# Mutations in an antibody Fv against a Pedobacter DUF3630 family protein

Target sequence: MAIYFKNEIPVVTIIHQIEKFLGESGFKSVLDYKEITLYVYDTADKAVLSIRFWLEGVEYKKLYADTAPEIDKLYNDIEHIILEY

Starting Fv, with each chain numbered sequentially: VH: EVQLVESGGDLVKPGGSLKLSCAASGFTISDYTLSWVRQTPDKRLEWVATILKASGRTYYPDTVKGRFTISRDNAKNTLYLQMSSLKSEDTAMYYCTRVGEGRYGDILTLAYWGQGTSVTVSS VL: NIMMTQSPSSLAVSAGEKVTMNCKSSQSSSYSYLLQLFFAWYQQKPGQSPKLLIYWASTRYSGVPDRFTGSGSGTDFTLTISSVQTEDLAVYYCHQALSPSSQTFGGGTKLEIK

The predicted pose of the binder on its target:
Amino acid sequence: MAIYFKNEIPVVTIIHQIEKFLGESGFKSVLDYKEITLYVYDTADKAVLSIRFWLEGVEYKKLYADTAPEIDKLYNDIEHIILEY
Amino acid sequence: EVQLVESGGDLVKPGGSLKLSCAASGFTISDYTLSWVRQTPDKRLEWVATILKASGRTYYPDTVKGRFTISRDNAKNTLYLQMSSLKSEDTAMYYCTRVGEGRYGDILTLAYWGQGTSVTVSS
Amino acid sequence: NIMMTQSPSSLAVSAGEKVTMNCKSSQSSSYSYLLQLFFAWYQQKPGQSPKLLIYWASTRYSGVPDRFTGSGSGTDFTLTISSVQTEDLAVYYCHQALSPSSQTFGGGTKLEIK
């Protein structure tokens, strides 16, 4: 899913806010610098979400079709953070 | 081969107007973010306009905002810079630039540059 | 707005020598670990247009010789030329673009060959 920013803001700010939220929520994340993509891991150390950042928005997707309810909530919470921009 | 060829630079008086063109070949201009960057006589580089590939949103620094307009004509594969209310400080070589290829070209890395067109604003 | 401060403003070296030049970003330190994603070096030889040399602070653009090395994190970035060649005579510019409206070049470092 592609989400376009409503307002201009430095992409580094958005990446930082999402990383901070994930850390506070107990989820591991790893930023791939070459793809500017944040990979999110569940508590079993399985990559479950990807968030690709670009100038005009994010490409945000689940890596598996059948995700647990906690991952669905995480997906929605991250979406709300992105939509504030 | 990617090519950017600027034209339309001229000598103009303060308060005048000028429209620069950048003919692009080897790529479709609507597929890439495009910018104008100028180089003043003291050799400083200064960003002056950007148009985003997907939204076509435009951005300017405060120094030119309200006076300069970046636009593109996708049918002609041409980028433009309309300049008005020109000042002596606008004297520069104006370069047309394009971001790099692929997913990594979605950041503002200016991988391709034209040869420039010269604008002189002098009474 | 970001200020990019390059040093030195100029230097002269003999061919084969190692050259180091620096660029500092004025951007806030709270997310400084991400600034390298939007940091680049450009080379402009006499009579030519600028050319992209290094992006993501340390990744060489296509066709750039191995003697060019970009490094740095946070707000401090370095371009190193391990063994300067005569064709490296140029002005080198750093650049940071955190958003479409926040794009800044440094003032340049002029490299001369003795």

The site spans a target helix carrying V12, I15, H16 and E19, a strand carrying W54, and loops bearing E8, Y33, L55 and E56. Initially, CDR-L1 covers the helix, CDR-L3 meets E8, and the heavy chain lies against W54 to E56. All structures, and all judgements of whether binding rises, falls or holds, are computed rather than measured. Each round mutates the reference, the best design so far.

## Round 1: light-chain Y33K and S99A

Light-chain Y33 (CDR-L1) hydrogen-bonds to target H16 and E19, and S99 (CDR-L3) to target E8. The double mutant ranks about level and is not kept. Both positions lose these bonds, though new ones elsewhere, including light-chain Y31 to target H16, may compensate.

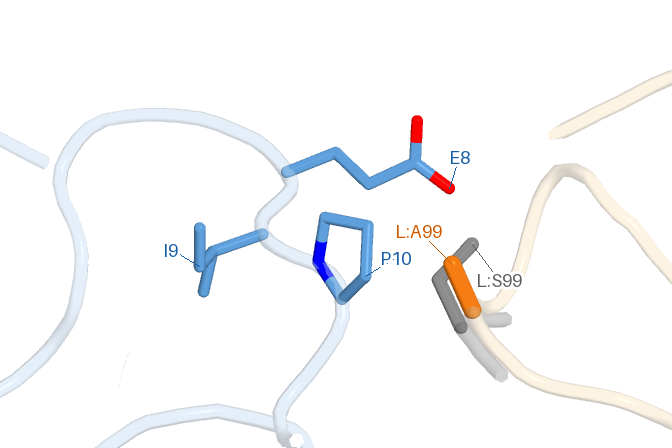
Light-chain S99A beside target E8, I9 and P10; close-ups show old side chains gray, new ones orange and target residues blue. Here and below, any dashes link polar atoms that lie close in one sampled model; the text counts only contacts that most of the models share.

## Round 2: heavy-chain S55T, light-chain S99L

Heavy-chain S55 (CDR-H2) hydrogen-bonds to target E56, while light-chain S99 touches target E8 and P10. Predicted binding is essentially unchanged, and the reference stays. Threonine preserves the bonding and reaches target Y4; leucine trades a hydrogen bond for contact with target I9, perhaps an even exchange.

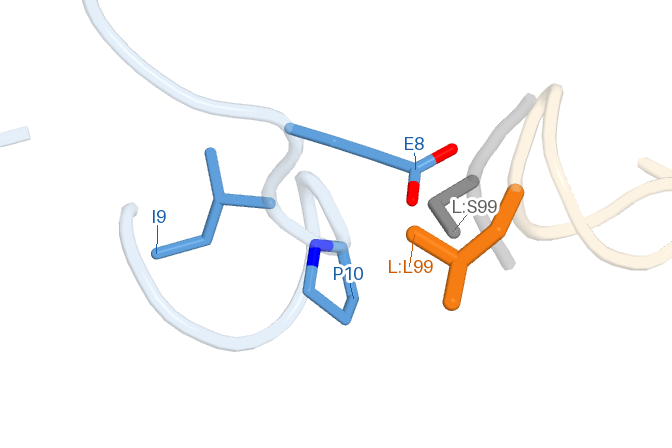
Light-chain S99L with target E8, I9 and P10.

## Round 3: heavy-chain R103Q, light-chain P100K

Heavy-chain R103 (CDR-H3) lies against the similarly charged target R52, and light-chain P100 (CDR-L3) against target E8. The pair ranks lower and is dropped. Glutamine removes the repulsion but contacts little, while lysine meets hydrophobic target L55, probably a poor partner for it.

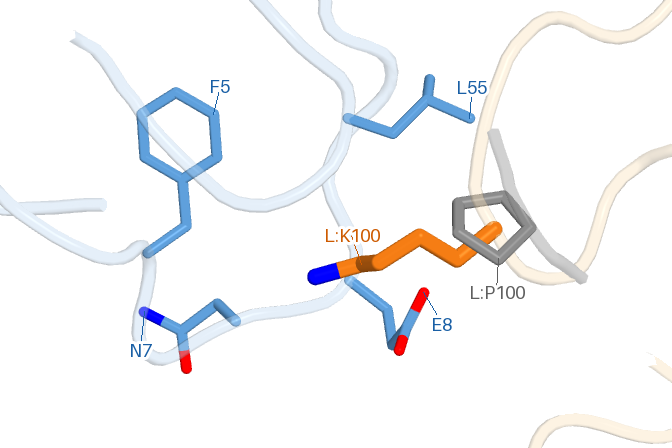
Light-chain P100K with target F5, N7, E8 and L55.

## Round 4: heavy-chain L52H and R103Y

Heavy-chain L52 (CDR-H2) rests on target E56, and R103 on target R52. The ranking hardly moves, so neither mutation is retained. Histidine hydrogen-bonds to target E56 and tyrosine to target E35, but lost CDR-H2 backbone bonds may cancel the gain.

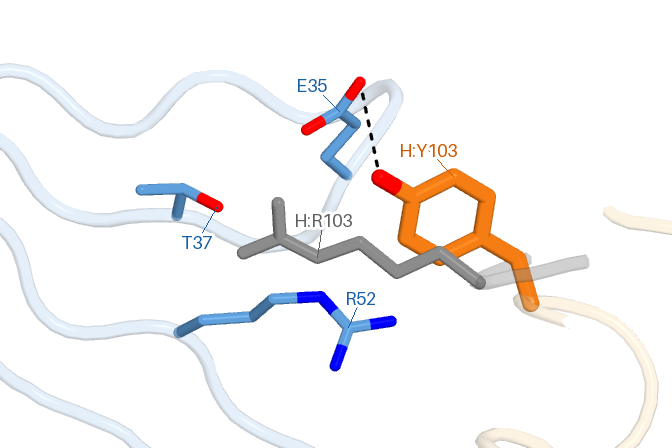
Heavy-chain R103Y with target E35, T37 and R52.

## Round 5: heavy-chain D106W, light-chain L34N

Heavy-chain D106 (CDR-H3) forms a salt bridge with target R52 and touches W54; light-chain L34 (CDR-L1) covers target V12, I15 and H16. This design ranks far lower and is discarded. No reliable complex emerges to explain why, although asparagine plausibly suits that largely hydrophobic patch poorly.

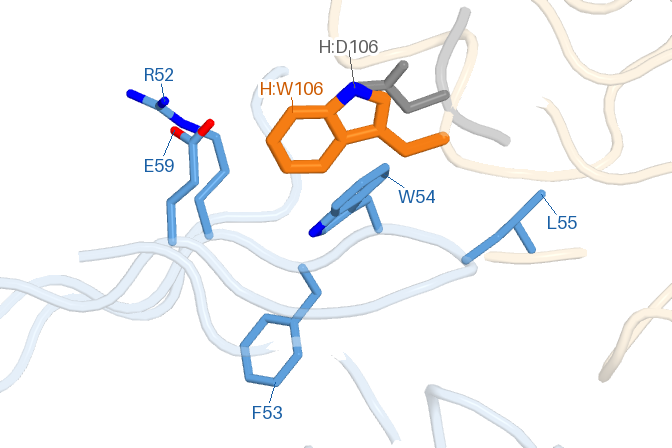
Heavy-chain D106W with target R52, F53, W54, L55 and E59.

## Round 6: light-chain S30D and Y31A

In CDR-L1, S30 grazes target H16, and Y31 lies across target V12 and H16. The mutant is predicted to bind more tightly and becomes the reference. Alanine keeps both contacts, while light-chain D30 and Y33 now press against target H16. Removing the ring may let the loop settle closer, though the two mutations' contributions cannot be separated.

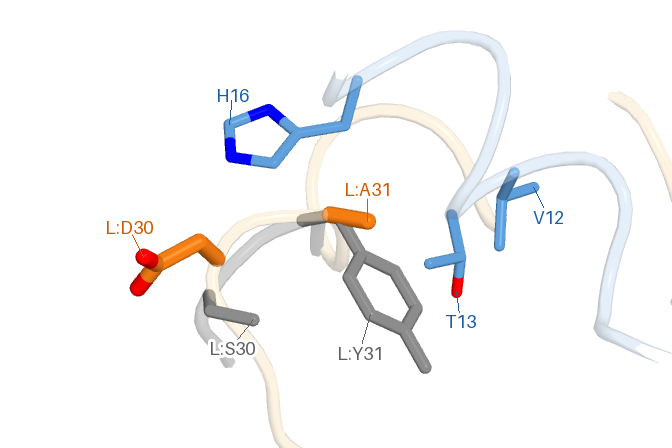
Light-chain Y31A and S30D with target V12, T13 and H16.

## Round 7: heavy-chain A54D and Y104L, light-chain D30S and A31Y

Heavy-chain A54 (CDR-H2) brushes target Y4 and E56, and Y104 (CDR-H3) has no stable partner. Light-chain D30 and A31, both against target H16, revert to their original identities. The result ranks alongside the reference, which stands. Heavy-chain D54 hydrogen-bonds to target W54 and E56, possibly offsetting the reversions despite the nearby negative charge of E56.

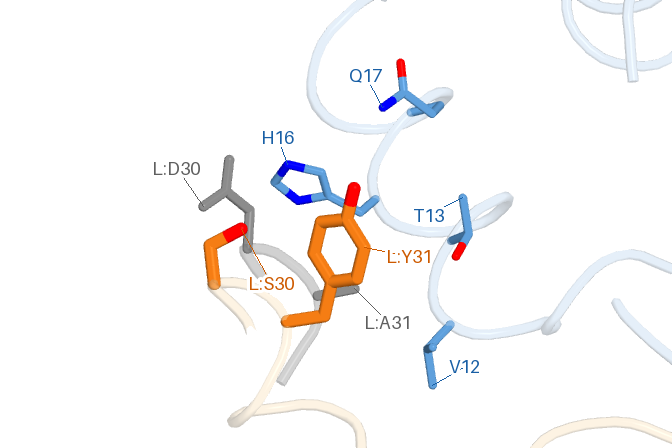
Light-chain A31Y and D30S with target V12, T13, H16 and Q17.

## Round 8: heavy-chain S55R, G105A and I107T, light-chain A31Y

Heavy-chain S55 bonds to target E56; in CDR-H3, G105 makes no lasting contact and I107 skims target L55. Light-chain A31 sits on the helix. Weaker binding is predicted, and the set is dropped. Arginine forfeits the E56 bond, and although tyrosine bonds to target T13, CDR-L1 loses its packing against target H16, a plausible cost.

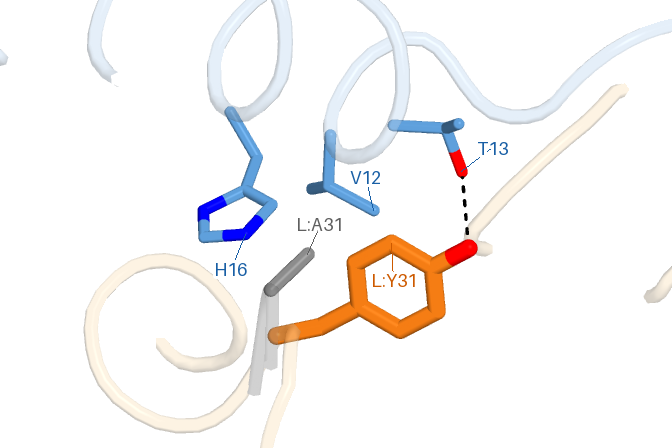
Light-chain A31Y with target V12, T13 and H16.

## Round 9: heavy-chain G105P, light-chain L34R

Heavy-chain G105 has no steady partner, whereas light-chain L34 covers target V12, I15 and H16. The variant ranks lower, leaving the reference unchanged. Proline reaches target I36 and arginine forms a salt bridge with target E19. However, arginine leaves the hydrophobic patch and light-chain D30 and A31 lose their helix contacts, which likely outweighs these gains.

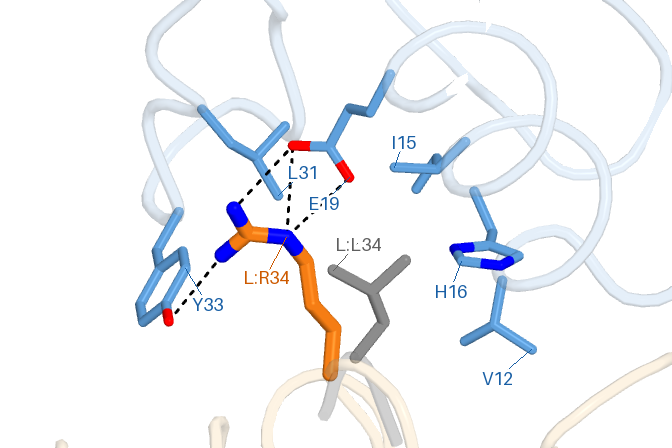
Light-chain L34R with target V12, I15, H16, E19, L31 and Y33.

## Round 10: heavy-chain Y59E, Y104A and L108T, light-chain F38Y

Heavy-chain Y59 (CDR-H2) touches target E8, L108 (CDR-H3) touches target L55, and Y104 is unengaged. Light-chain F38 (CDR-L1) contacts target V11, V12 and I36. This combination is predicted to bind more weakly and is not kept. Glutamate places negative charge beside target E8, threonine scarcely reaches L55, and the new tyrosine loses I36; any of these could contribute.

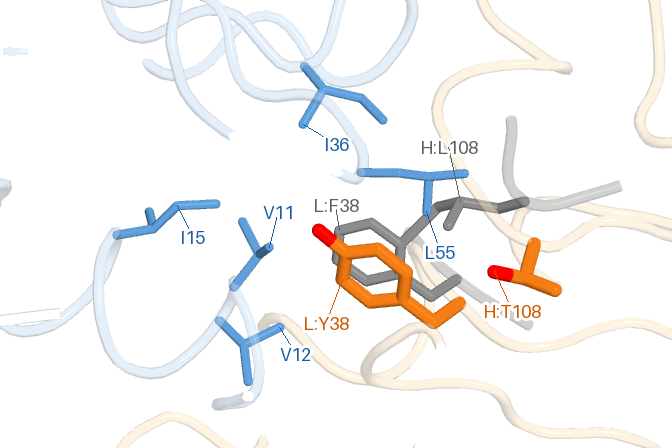
Light-chain F38Y and heavy-chain L108T with target V11, V12, I15, I36 and L55.

## Round 11: heavy-chain A54K, Y59D and Y104S, light-chain L34Y

Heavy-chain A54 grazes target Y4 and E56, Y59 meets target E8, and Y104 has no fixed contact; light-chain L34 rests on the helix. The ranking falls sharply, and the reference holds. Tyrosine at light-chain 34 adds a bond to target E19, but D30 and A31 again lose helix contacts. Heavy-chain D59 probably also repels target E8.

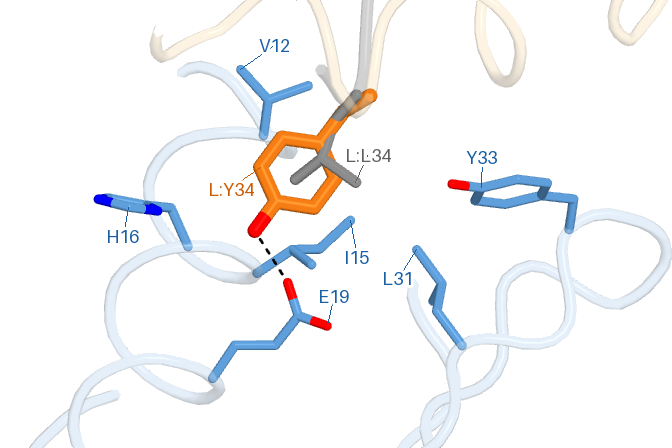
Light-chain L34Y with target V12, I15, H16, E19, L31 and Y33.

## Round 12: light-chain S99F and P100F

Light-chain S99 now only skirts target E8 to P10 and L55, while P100 rests on L55. The pair ranks lower and is set aside. Both rings find packing partners, so the contacts offer no clear explanation.

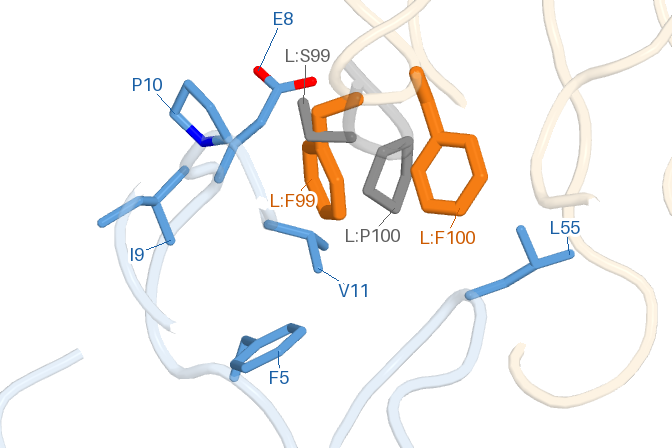
Light-chain S99F and P100F with target F5, E8, I9, P10, V11 and L55.

## Round 13: heavy-chain Y104V and I107V, light-chain Y33D and L37V

Heavy-chain Y104 and I107 make little contact. Light-chain Y33 bonds to target H16 and E19, and L37 (CDR-L1) leans on target Y33. Predicted binding weakens, so none is carried forward. Aspartate loses both bonds and may be repelled by target E19. Light-chain L98 also loses its backbone bond to target V11.

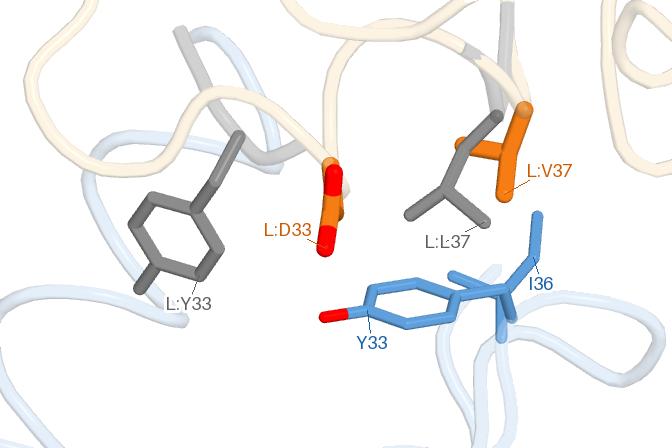
Light-chain Y33D and L37V with target Y33 and I36, the old binder overlaid on the new pose.

## Round 14: heavy-chain L52G, S55T and D106Y, light-chain P100A

Heavy-chain L52 and S55 contact target E56, while D106 has no steady partner in this reference. Light-chain P100 rests on target L55. The mutant ranks higher and becomes the reference. Tyrosine packs against target W54, threonine meets target Y4, and glycine may make room for heavy-chain Y59, which now bonds to target E56. Alanine forms a backbone hydrogen bond with target L55, perhaps using the amide hydrogen that proline lacks. No single mutation can be credited.

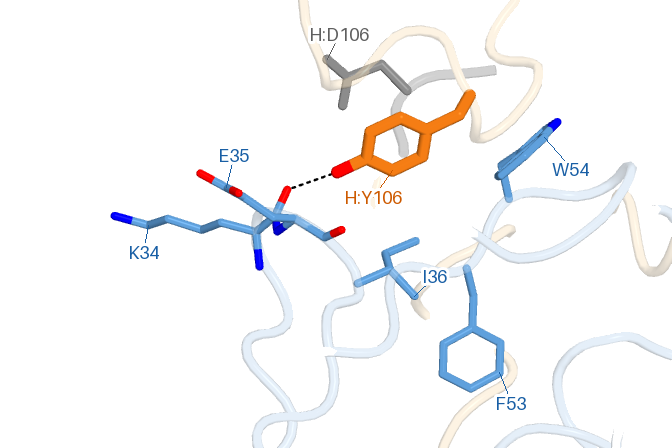
Heavy-chain D106Y with target K34, E35, I36, F53 and W54.

## Round 15: heavy-chain I107L and L108I

Heavy-chain I107 lightly touches target I36 and L55, and L108 packs against L55. Swapping these isomers lowers the ranking, and the reference stays. Both make hydrophobic contacts, but light-chain A100 loses its backbone bond, suggesting that side-chain shape matters around target L55.

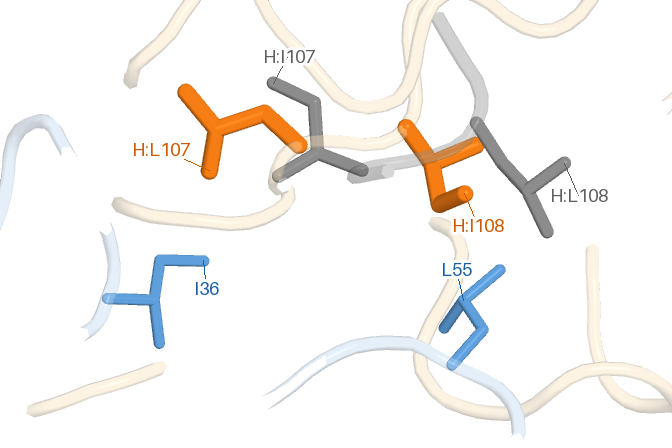
Heavy-chain I107L and L108I with target I36 and L55.

## Round 16: heavy-chain Y104L and Y106D, light-chain A31Y and A100P

Heavy-chain Y104 remains unengaged and Y106 lies on target W54. Light-chain A31 touches the helix, and A100 bonds to target L55. The design is predicted to bind more weakly and is dropped. Aspartate regains the salt bridge to target R52, but this apparently cannot offset losing the aromatic ring and the light-chain backbone bond.

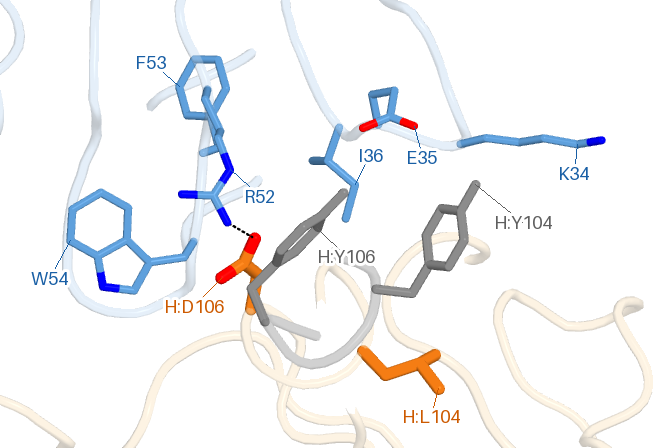
Heavy-chain Y106D and Y104L with target K34, E35, I36, R52, F53 and W54.

## Round 17: heavy-chain L108I, light-chain S99A

Heavy-chain L108 contacts target L55, and light-chain S99 brushes target N7, I9, V11 and L55. The pair ranks lower and is not retained. As in round 15, the backbone bond from light-chain A100 disappears, which points toward the shared L108I, whose branching may disturb this junction.

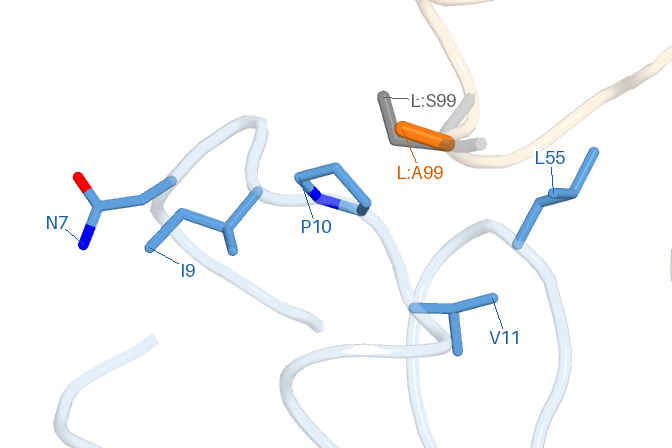
Light-chain S99A with target N7, I9, P10, V11 and L55.

## Round 18: heavy-chain Y106K, light-chain F38N

Heavy-chain Y106 packs against target W54, and light-chain F38 against target V12, I36 and L55. Much weaker binding is predicted, and the reference stands. Lysine finds no stable partner and asparagine only grazes V12, so the loss of both aromatic anchors is the likely cause.

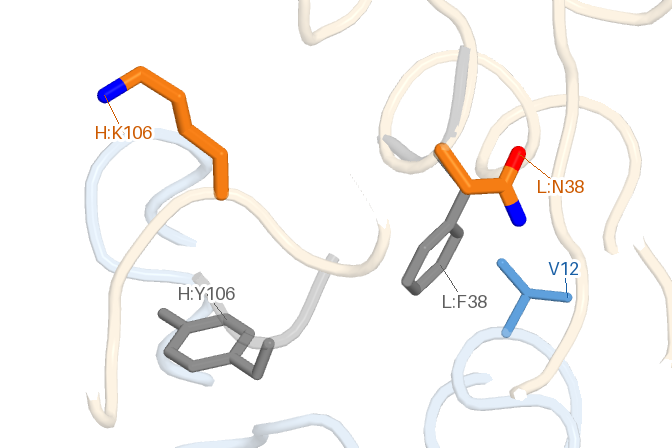
Heavy-chain Y106K and light-chain F38N with target V12, the old binder overlaid on the new pose.

## The final design and the target's preferences

The best design, from round 14, carries heavy-chain L52G, S55T and D106Y and light-chain S30D, Y31A and P100A. It ranks far above the start, with a moderately confident predicted interface.

Final sequence: VH: EVQLVESGGDLVKPGGSLKLSCAASGFTISDYTLSWVRQTPDKRLEWVATIGKATGRTYYPDTVKGRFTISRDNAKNTLYLQMSSLKSEDTAMYYCTRVGEGRYGYILTLAYWGQGTSVTVSS VL: NIMMTQSPSSLAVSAGEKVTMNCKSSQSSDASYLLQLFFAWYQQKPGQSPKLLIYWASTRYSGVPDRFTGSGSGTDFTLTISSVQTEDLAVYYCHQALSASSQTFGGGTKLEIK

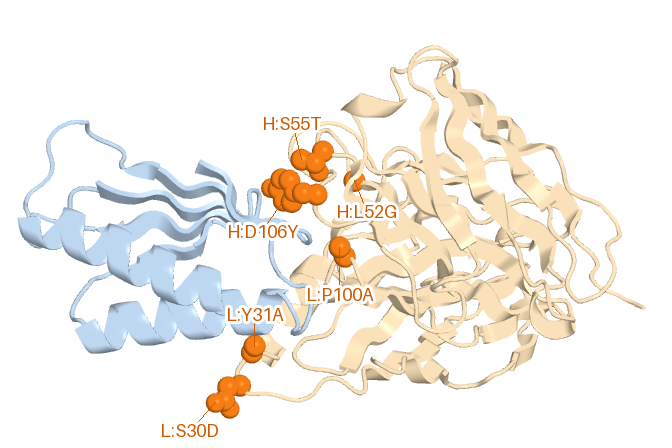
The final complex, with the target pale blue, the binder pale orange and mutated side chains as orange spheres.

Because mutations came in groups, preferences at single positions remain inferences. On the target helix, the predictions favor light-chain D30 beside a small A31, leucine at 34 over V12 and I15, and phenylalanine at 38. Light-chain Y33 supplies hydrogen bonds to target H16 and E19, although lysine there is tolerated in one pairing.

Around target W54 to E56, they favor tyrosine at heavy-chain 106 and 59, leucine at 108, and glycine and threonine at 52 and 55. Alanine at light-chain 100 allows backbone pairing with target L55, while heavy-chain R103 forms a salt bridge with target E35.

The predictions disfavor acids at heavy-chain 59, β-branched residues at heavy-chain 108, large side chains at light-chain 100, and polar replacements at light-chain 34 or 38. A new salt bridge or hydrogen bond seldom appears to repay lost hydrophobic packing.